# Mutations in a nanobody designed against ribosomal protein bS6

The target was small ribosomal subunit protein bS6 from unclassified Candidatus Melainabacteria.

Target sequence: MQKAPVKNLYEALIIIKPNLSDDDIEKNISQVESAIKNYGGNIVRIEEPVRRKFTHKIKSFKEGYYISFLFNAPPESPNTLKRTLIISDDVLRHVVLRREN

Starting nanobody (numbered sequentially along the chain): EVQLVESGGGTVQPGGSLRLSCEVSGTTLPIYYMGWDRQAPGKQRELVATIYSSGWIYYADSVKGRFAISRDKDKNTVYLEMNNLKPEDTAVYYCDVRLKIDSGGRYEDSWGQGTQVTVSS

Co-folded model of the target and the binder:
Amino acid sequence: MQKAPVKNLYEALIIIKPNLSDDDIEKNISQVESAIKNYGGNIVRIEEPVRRKFTHKIKSFKEGYYISFLFNAPPESPNTLKRTLIISDDVLRHVVLRREN
Amino acid sequence: EVQLVESGGGTVQPGGSLRLSCEVSGTTLPIYYMGWDRQAPGKQRELVATIYSSGWIYYADSVKGRFAISRDKDKNTVYLEMNNLKPEDTAVYYCDVRLKIDSGGRYEDSWGQGTQVTVSS
């Protein structure tokens, strides 16, 4: 029995170190994009990185770049994506949320 | 109301080039971003390239180095220069725009009707 896999709409918000070059920021975006696609997802939107100050320090940083990814992916993808983000040197925080279709 | 008119599609041989354009009219709202996505038969719509009002540009990995997005702010027109085209680039290409409705962060999205790009020998 073969049916098309169920895909949900997700948003991943990552916060990366503020002291990265433009090339390093692009590299981080490409790595997340590749991870999403590797887990069977497709990118709907990637928002422009925005530099913002934190209310409280995160790993001794006072600010970071916020980058939002909107994507469709199978239901197991948020957990696998989170594991990839946890081990990334540049990622200070991440949140993956399901969105309504 | 808001109108998006795409042009520049067509049929080319592998390795060929096309230049798509899209003009946004019917609005005075500030443009937050303009861009292109595409959909091949039997495939999901995919993001191709986006240019933000700041000048920040995103390209999908599949088109980096081959496609170039640019904008003419005076005409509210976005362009997609497509070089070294491959059969895999065959799709309907859609222009899109995100307009800033107010200072409170509300947006309005619009899409064009699409223009066909076919890459075949």

All structures and outcomes described here were predicted by computation, and none was tested experimentally.

Candidate 1. Y33K with S54T was predicted to make the binder much looser than the running best, which was the starting design. In the binder, CDR1 Tyr33 had hydrogen-bonded to and rested against target Arg45, while CDR2 Ser54 had hydrogen-bonded to target Glu48. The candidate had no reliable docked structure. Lysine may have been repelled by Arg45, but the two effects could not be separated.

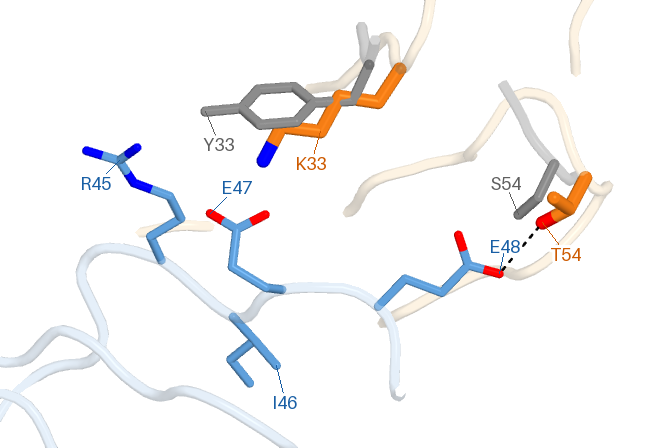
Y33K and S54T beside target Arg45, Ile46, Glu47 and Glu48, with old side chains in gray, new ones in orange and target residues in blue. These views use one predicted model apiece and draw its polar contacts as dashes; the text counts only contacts that most of the models share.

Candidate 2. Against the running best, Y52R with S54K was predicted to give a far poorer binder. CDR2 Tyr52 had hydrogen-bonded to the backbone of target Ile46 and lain against Glu47 and Glu48. Positive side chains might seem suited to those glutamates, yet no dependable binding mode emerged. Charge apparently could not replace the fit of the ring and the small serine.

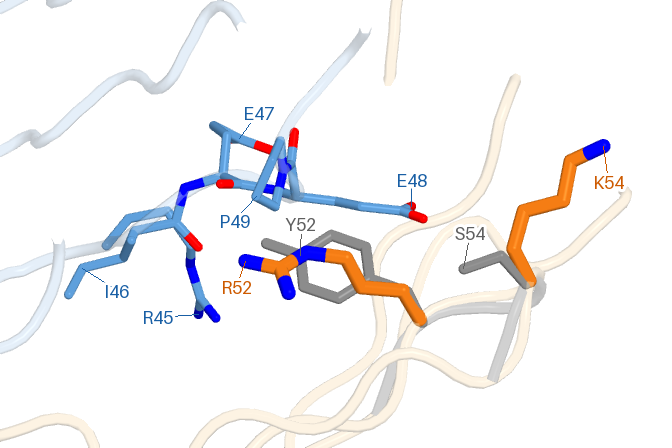
Y52R and S54K overlaid on the earlier pose, near target Ile46, Glu47 and Glu48.

Candidate 3. For Y33E with W56D, the predicted outcome was much looser binding than the running best. CDR2 Trp56 had covered target Ile29, Glu48 and Pro49, and the mutant could not be placed with confidence. Although glutamate could in principle pair with target Arg45, two aromatic rings were removed and aspartate brought like charge toward Glu48.

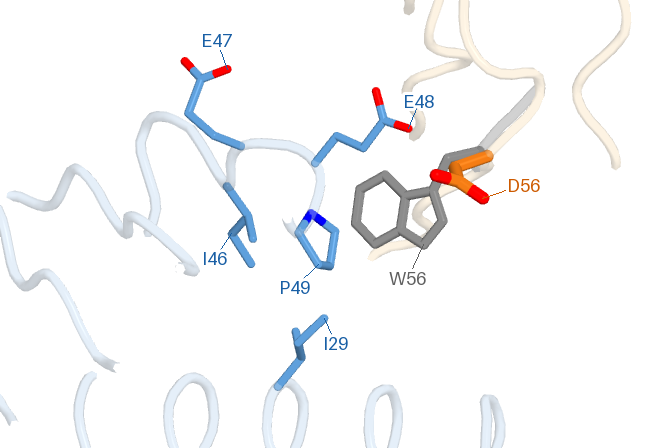
W56D overlaid on the earlier pose, near target Ile29, Glu48 and Pro49.

Candidate 4. With W56R alone, modelled binding dropped sharply, and the docking became uncertain. Arginine offered a charge complementary to target Glu48 but lacked the broad nonpolar face that tryptophan had presented to Ile29 and Pro49. This suggested that the site depended more on packing than on charge pairing.

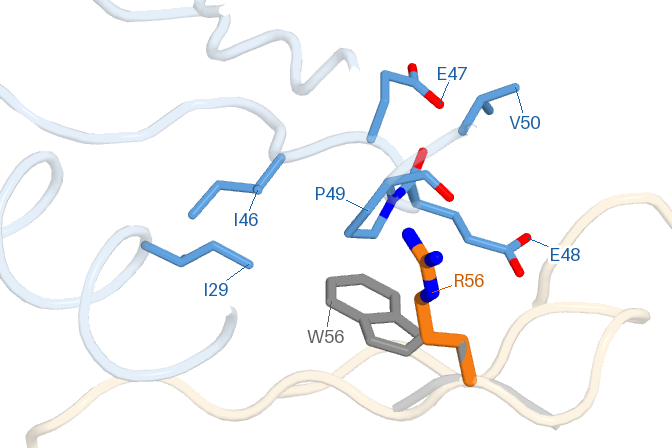
W56R overlaid on the earlier pose, near target Ile29, Glu48 and Pro49.

Candidate 5. The predicted effect of S54V was much weaker binding. Valine had no hydroxyl to maintain the hydrogen bond from Ser54 to target Glu48, and no convincing complex formed in the model. A nonpolar side chain against this carboxylate probably left it without a polar partner.

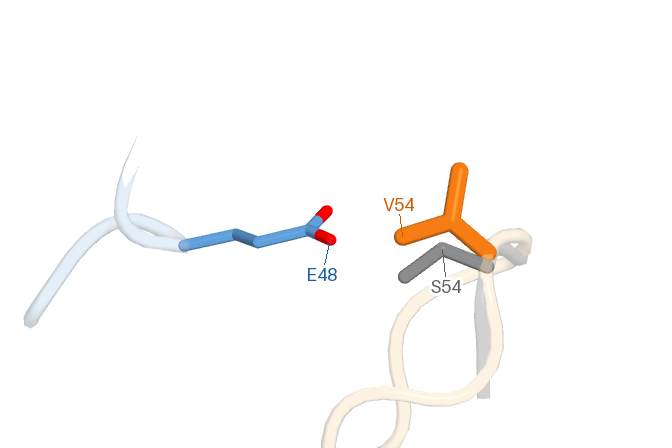
S54V overlaid on the earlier pose, next to target Glu48.

Candidate 6. Y58R with R98F was expected to make the binder far looser than the running best. CDR2 Tyr58 had hydrogen-bonded to target Glu33 and pressed against both that helix residue and strand residue Ile46. CDR3 Arg98 had formed a salt bridge with target Glu47, which phenylalanine could not do. The binding mode was unresolved, and either mutation could have been responsible.

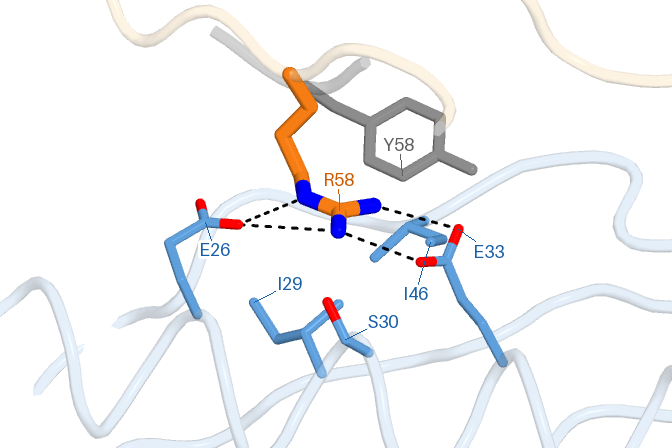
Y58R near target Ile29, Glu33 and Ile46.

Candidate 7. S54T with Y58F was predicted to leave binding about unchanged, and the pair was not retained. Thr54 kept the hydrogen bond to target Glu48 and also packed against it. Threonine resembles valine in shape, so the contrast with candidate 5 pointed to the hydroxyl as the useful feature. Phe58 lost its contacts with target Glu33 but lay against Ile29 and Ile46, suggesting that nonpolar packing could offset the missing hydrogen bond.

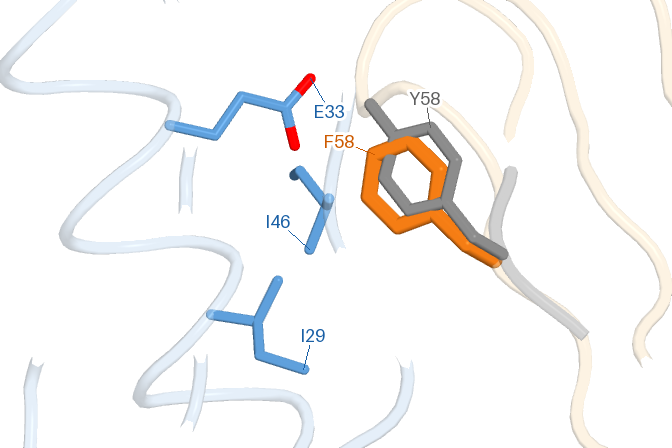
Y58F beside target Ile29, Glu33 and Ile46.

Candidate 8. For Y58T, the model indicated a much looser binder than the running best, with no trustworthy placement on the target. Threonine retained a hydroxyl but was probably too short to reach target Glu33 or cover Ile46. Together with candidate 7, this suggested that the ring mattered more than the hydroxyl at binder position 58.

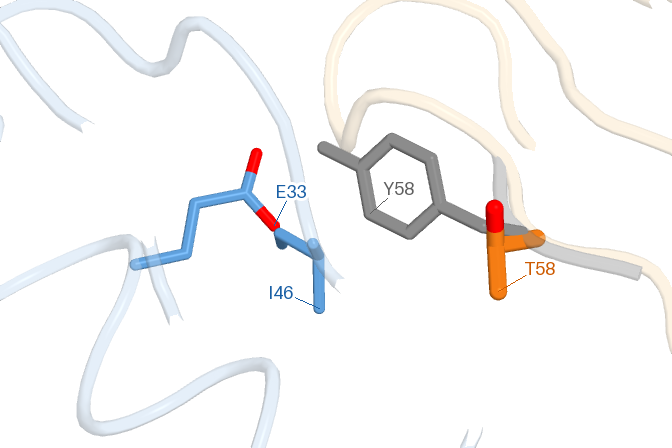
Y58T overlaid on the earlier pose, near target Glu33 and Ile46.

Candidate 9. With Y33F and S54V, predicted binding fell steeply. The pair removed the hydroxyls that had bonded to target Arg45 and Glu48, and the complex was no longer well defined. Because S54V alone had caused a large predicted loss, the result did not show whether binder Tyr33 needed its hydroxyl.

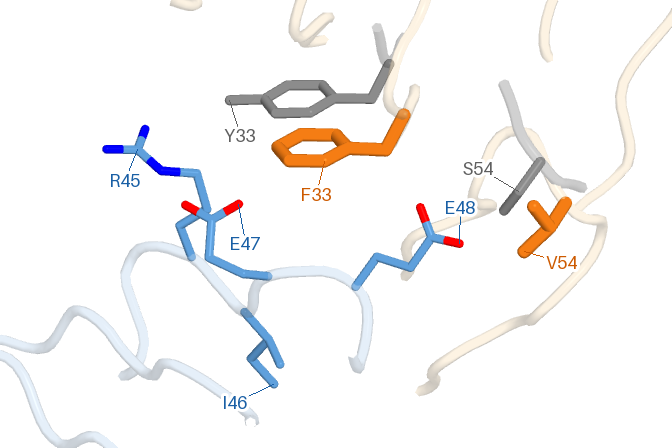
Y33F and S54V beside target Arg45, Ile46, Glu47 and Glu48.

Candidate 10. The computed effect of W56R with G105Y was far weaker binding. Gly105, in CDR3, had made no persistent contact with the target, and the candidate yielded no reliable structure of the complex. Adding a ring there evidently did not make up for removing Trp56 from target Ile29 and Pro49.

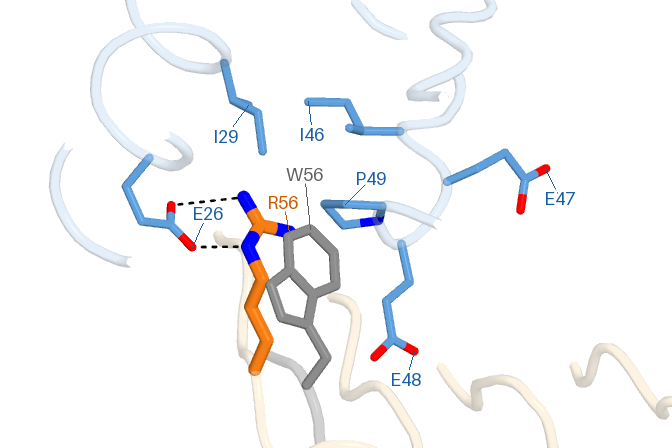
W56R near target Ile29, Glu48 and Pro49.

Candidate 11. Y52R with W56Y was predicted to loosen the binder greatly relative to the running best. Both mutations altered the CDR2 surface that had met target Ile29 and the stretch from Ile46 to Pro49, and the docking was inconclusive. Tyrosine preserved a smaller aromatic face at position 56, but its adequacy could not be judged alongside Y52R.

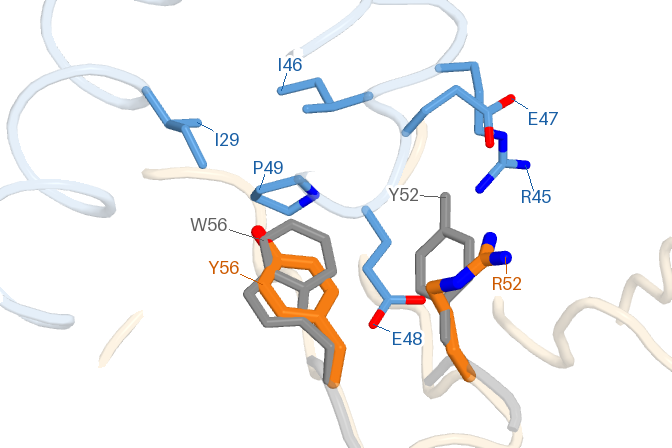
Y52R and W56Y overlaid on the earlier pose, near target Ile29, Ile46, Glu47, Glu48 and Pro49.

Candidate 12. Against the running best, S54H with D96E was predicted to give a poorer binder. His54 only grazed target Glu48, where serine had formed a hydrogen bond. In CDR3, Asp96 had scarcely reached target Arg45, whereas the longer Glu96 formed a salt bridge with it. The loss at Glu48 may have outweighed that gain, although the salt bridge was not shown to be helpful in itself.

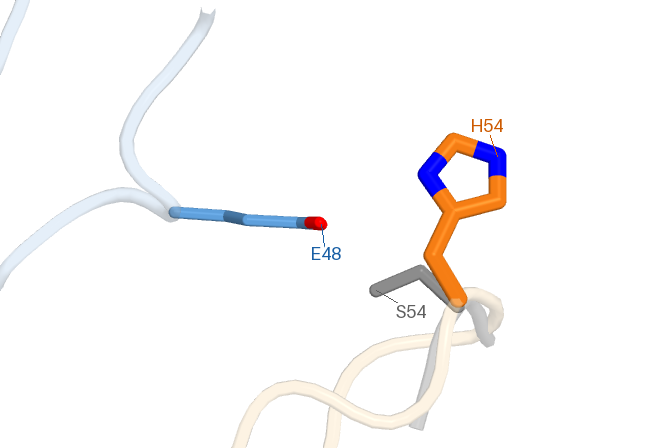
S54H next to target Glu48.

Candidate 13. For Y58K, the predicted outcome was much looser binding than the running best. Lysine could in principle have paired with target Glu33, but no stable binding mode was found. Like threonine, it lacked a flat ring to set against target Ile46, which again suggested a need for aromatic packing.

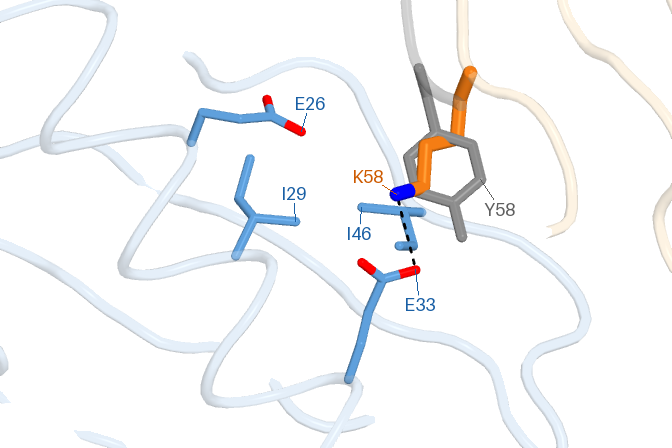
Y58K near target Ile29, Glu33 and Ile46.

Candidate 14. With Y52R alone, modelled binding dropped sharply, and the binder's position became uncertain. This mutation was therefore sufficient for a loss as marked as those of candidates 2 and 11. A flexible, charged side chain apparently could not substitute for the ring lying along target Glu47 and Glu48, despite their negative charge.

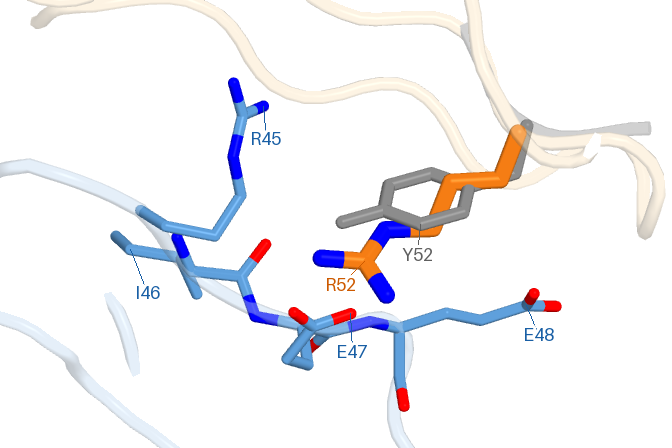
Y52R overlaid on the earlier pose, near target Ile46, Glu47 and Glu48.

Candidate 15. The predicted effect of Y32L with Y58F was much weaker binding, without a credible docked structure. Y58F had been tolerated alongside S54T, so suspicion fell on Y32L, though it was not isolated. CDR1 Tyr32 had only brushed target Glu47, a contact too slight to explain the result. Its ring may instead have supported the binder's loops.

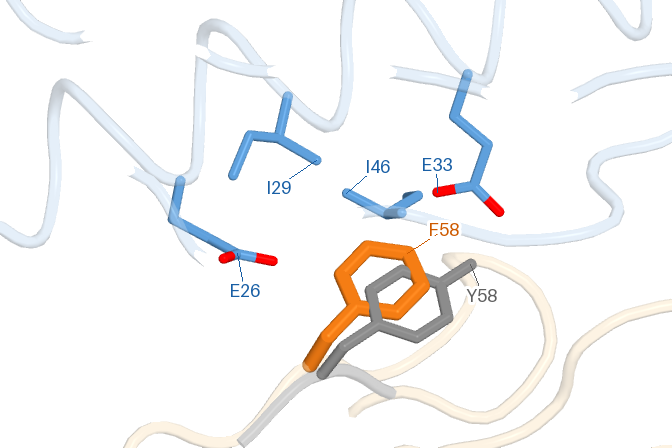
Y58F near target Glu26, Ile29, Glu33 and Ile46.

Candidate 16. D96N with K100P was predicted to make the binder tighter, and this candidate became the running best. Asn96 remained at the fringe of target Arg45, and CDR3 position 100 had no lasting target contact as lysine or proline. Elsewhere, binder framework Asp37 gained a salt bridge with target Arg45, while Tyr58 stopped packing against target Glu33 and framework Lys64 lost its salt bridge with target Glu26. Removing the charge at 96 may have freed Arg45 to pair with Asp37, or proline may have stiffened CDR3. Neither mutation could be credited alone.

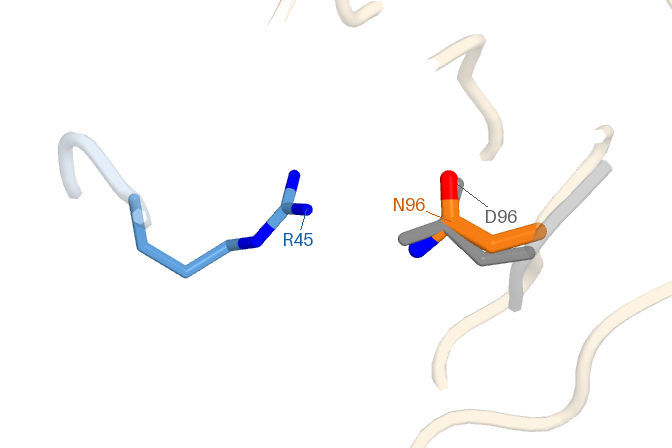
D96N beside target Arg45.

Candidate 17. Against the new running best, Y52H with R98K was predicted to give a far poorer binder. Tyr52 had been bonded to the backbone of target Ile46 and in contact with Glu48, and Arg98 had been paired with target Glu47. Both mutations were chemically modest, yet the complex could not be modelled reliably. The smaller, more polar ring or the lysine's shorter reach could have been responsible.

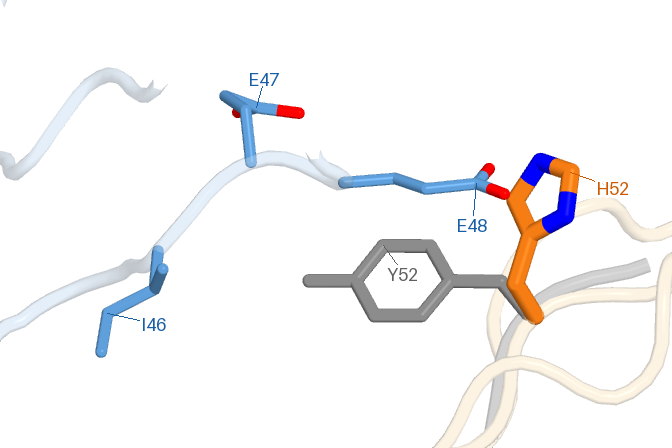
Y52H overlaid on the earlier pose, near target Ile46, Glu47 and Glu48.

Candidate 18. For Y52F, the model predicted tighter binding, and the mutation joined D96N and K100P in the running best. Phe52 gave up the hydrogen bond to the backbone of target Ile46 but lay against Glu47 as well as Glu48. Binder Lys64 also regained its salt bridge with target Glu26. The hydroxyl was thus dispensable, and its removal may have let the ring settle more fully against the nonpolar parts of the glutamate side chains.

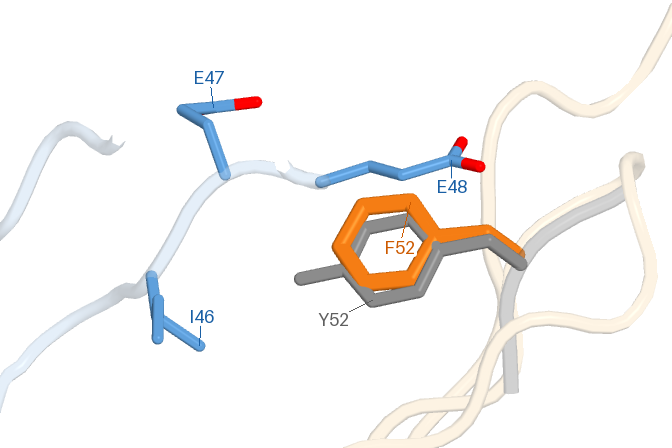
Y52F beside target Ile46, Glu47 and Glu48.

Candidate 19. With G104F, predicted binding held roughly steady, and the mutation was not kept. Neither glycine nor phenylalanine at this CDR3 position engaged the target consistently, so the added ring probably had no surface to pack against.

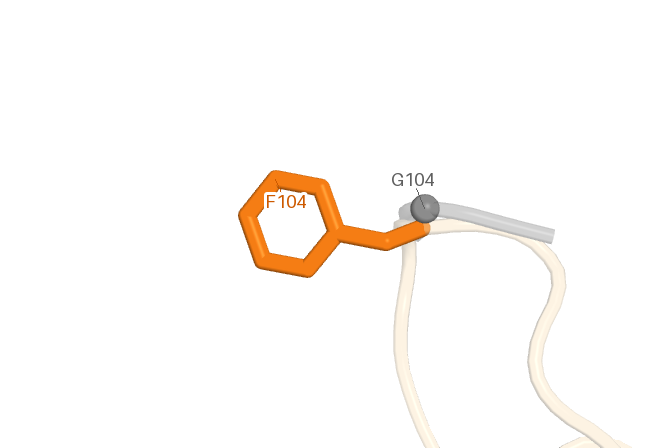
G104F, with no target residue close enough to be drawn.

The best design overall was candidate 18, carrying Y52F, D96N and K100P. It was predicted to bind far better than the starting nanobody, although confidence in its modelled interface was only moderate.

Final sequence: EVQLVESGGGTVQPGGSLRLSCEVSGTTLPIYYMGWDRQAPGKQRELVATIFSSGWIYYADSVKGRFAISRDKDKNTVYLEMNNLKPEDTAVYYCNVRLPIDSGGRYEDSWGQGTQVTVSS

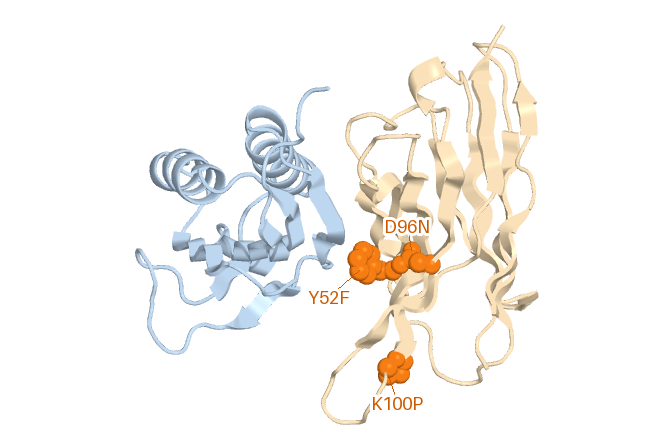
The final complex, with the target in pale blue, the binder in pale orange and the side chains that differ from the start as orange spheres.

For this target, the predictions favored an aromatic CDR2 surface with a few well-placed polar groups. Position 52 preferred phenylalanine against target Glu47 and Glu48, position 56 was best left as tryptophan over Ile29, Glu48 and Pro49, and position 58 appeared to need a ring against Ile29 and Ile46. Tyrosine at 58 also bonded to target Glu33, though phenylalanine was tolerated alongside Thr54. Position 54 called for a small hydroxyl-bearing residue, serine or threonine, to hydrogen-bond to target Glu48.

Around this core, the final model placed salt bridges from binder Asp37, Lys64 and Arg98 to target Arg45, Glu26 and Glu47, respectively. In the framework, Leu47 covered target Ile43, Val44 and Arg45, Asp61 hydrogen-bonded to target Ser30 despite the like charge of nearby Glu33, and the binder's own Arg45 made a backbone hydrogen bond with target Asn42. These framework positions were never varied, and Arg98 changed only in pairs, so their individual importance remained uncertain. Asn96 and Pro100 were favored in combination.

The predictions argued against replacing the CDR2 rings with charged or small residues, even where a positive charge seemed to match a target glutamate, and against valine or larger side chains at 54. Binder Tyr32 and Tyr33 were safest left in place, although neither was mutated alone, and added bulk at CDR3 positions 104 and 105 showed no predicted benefit.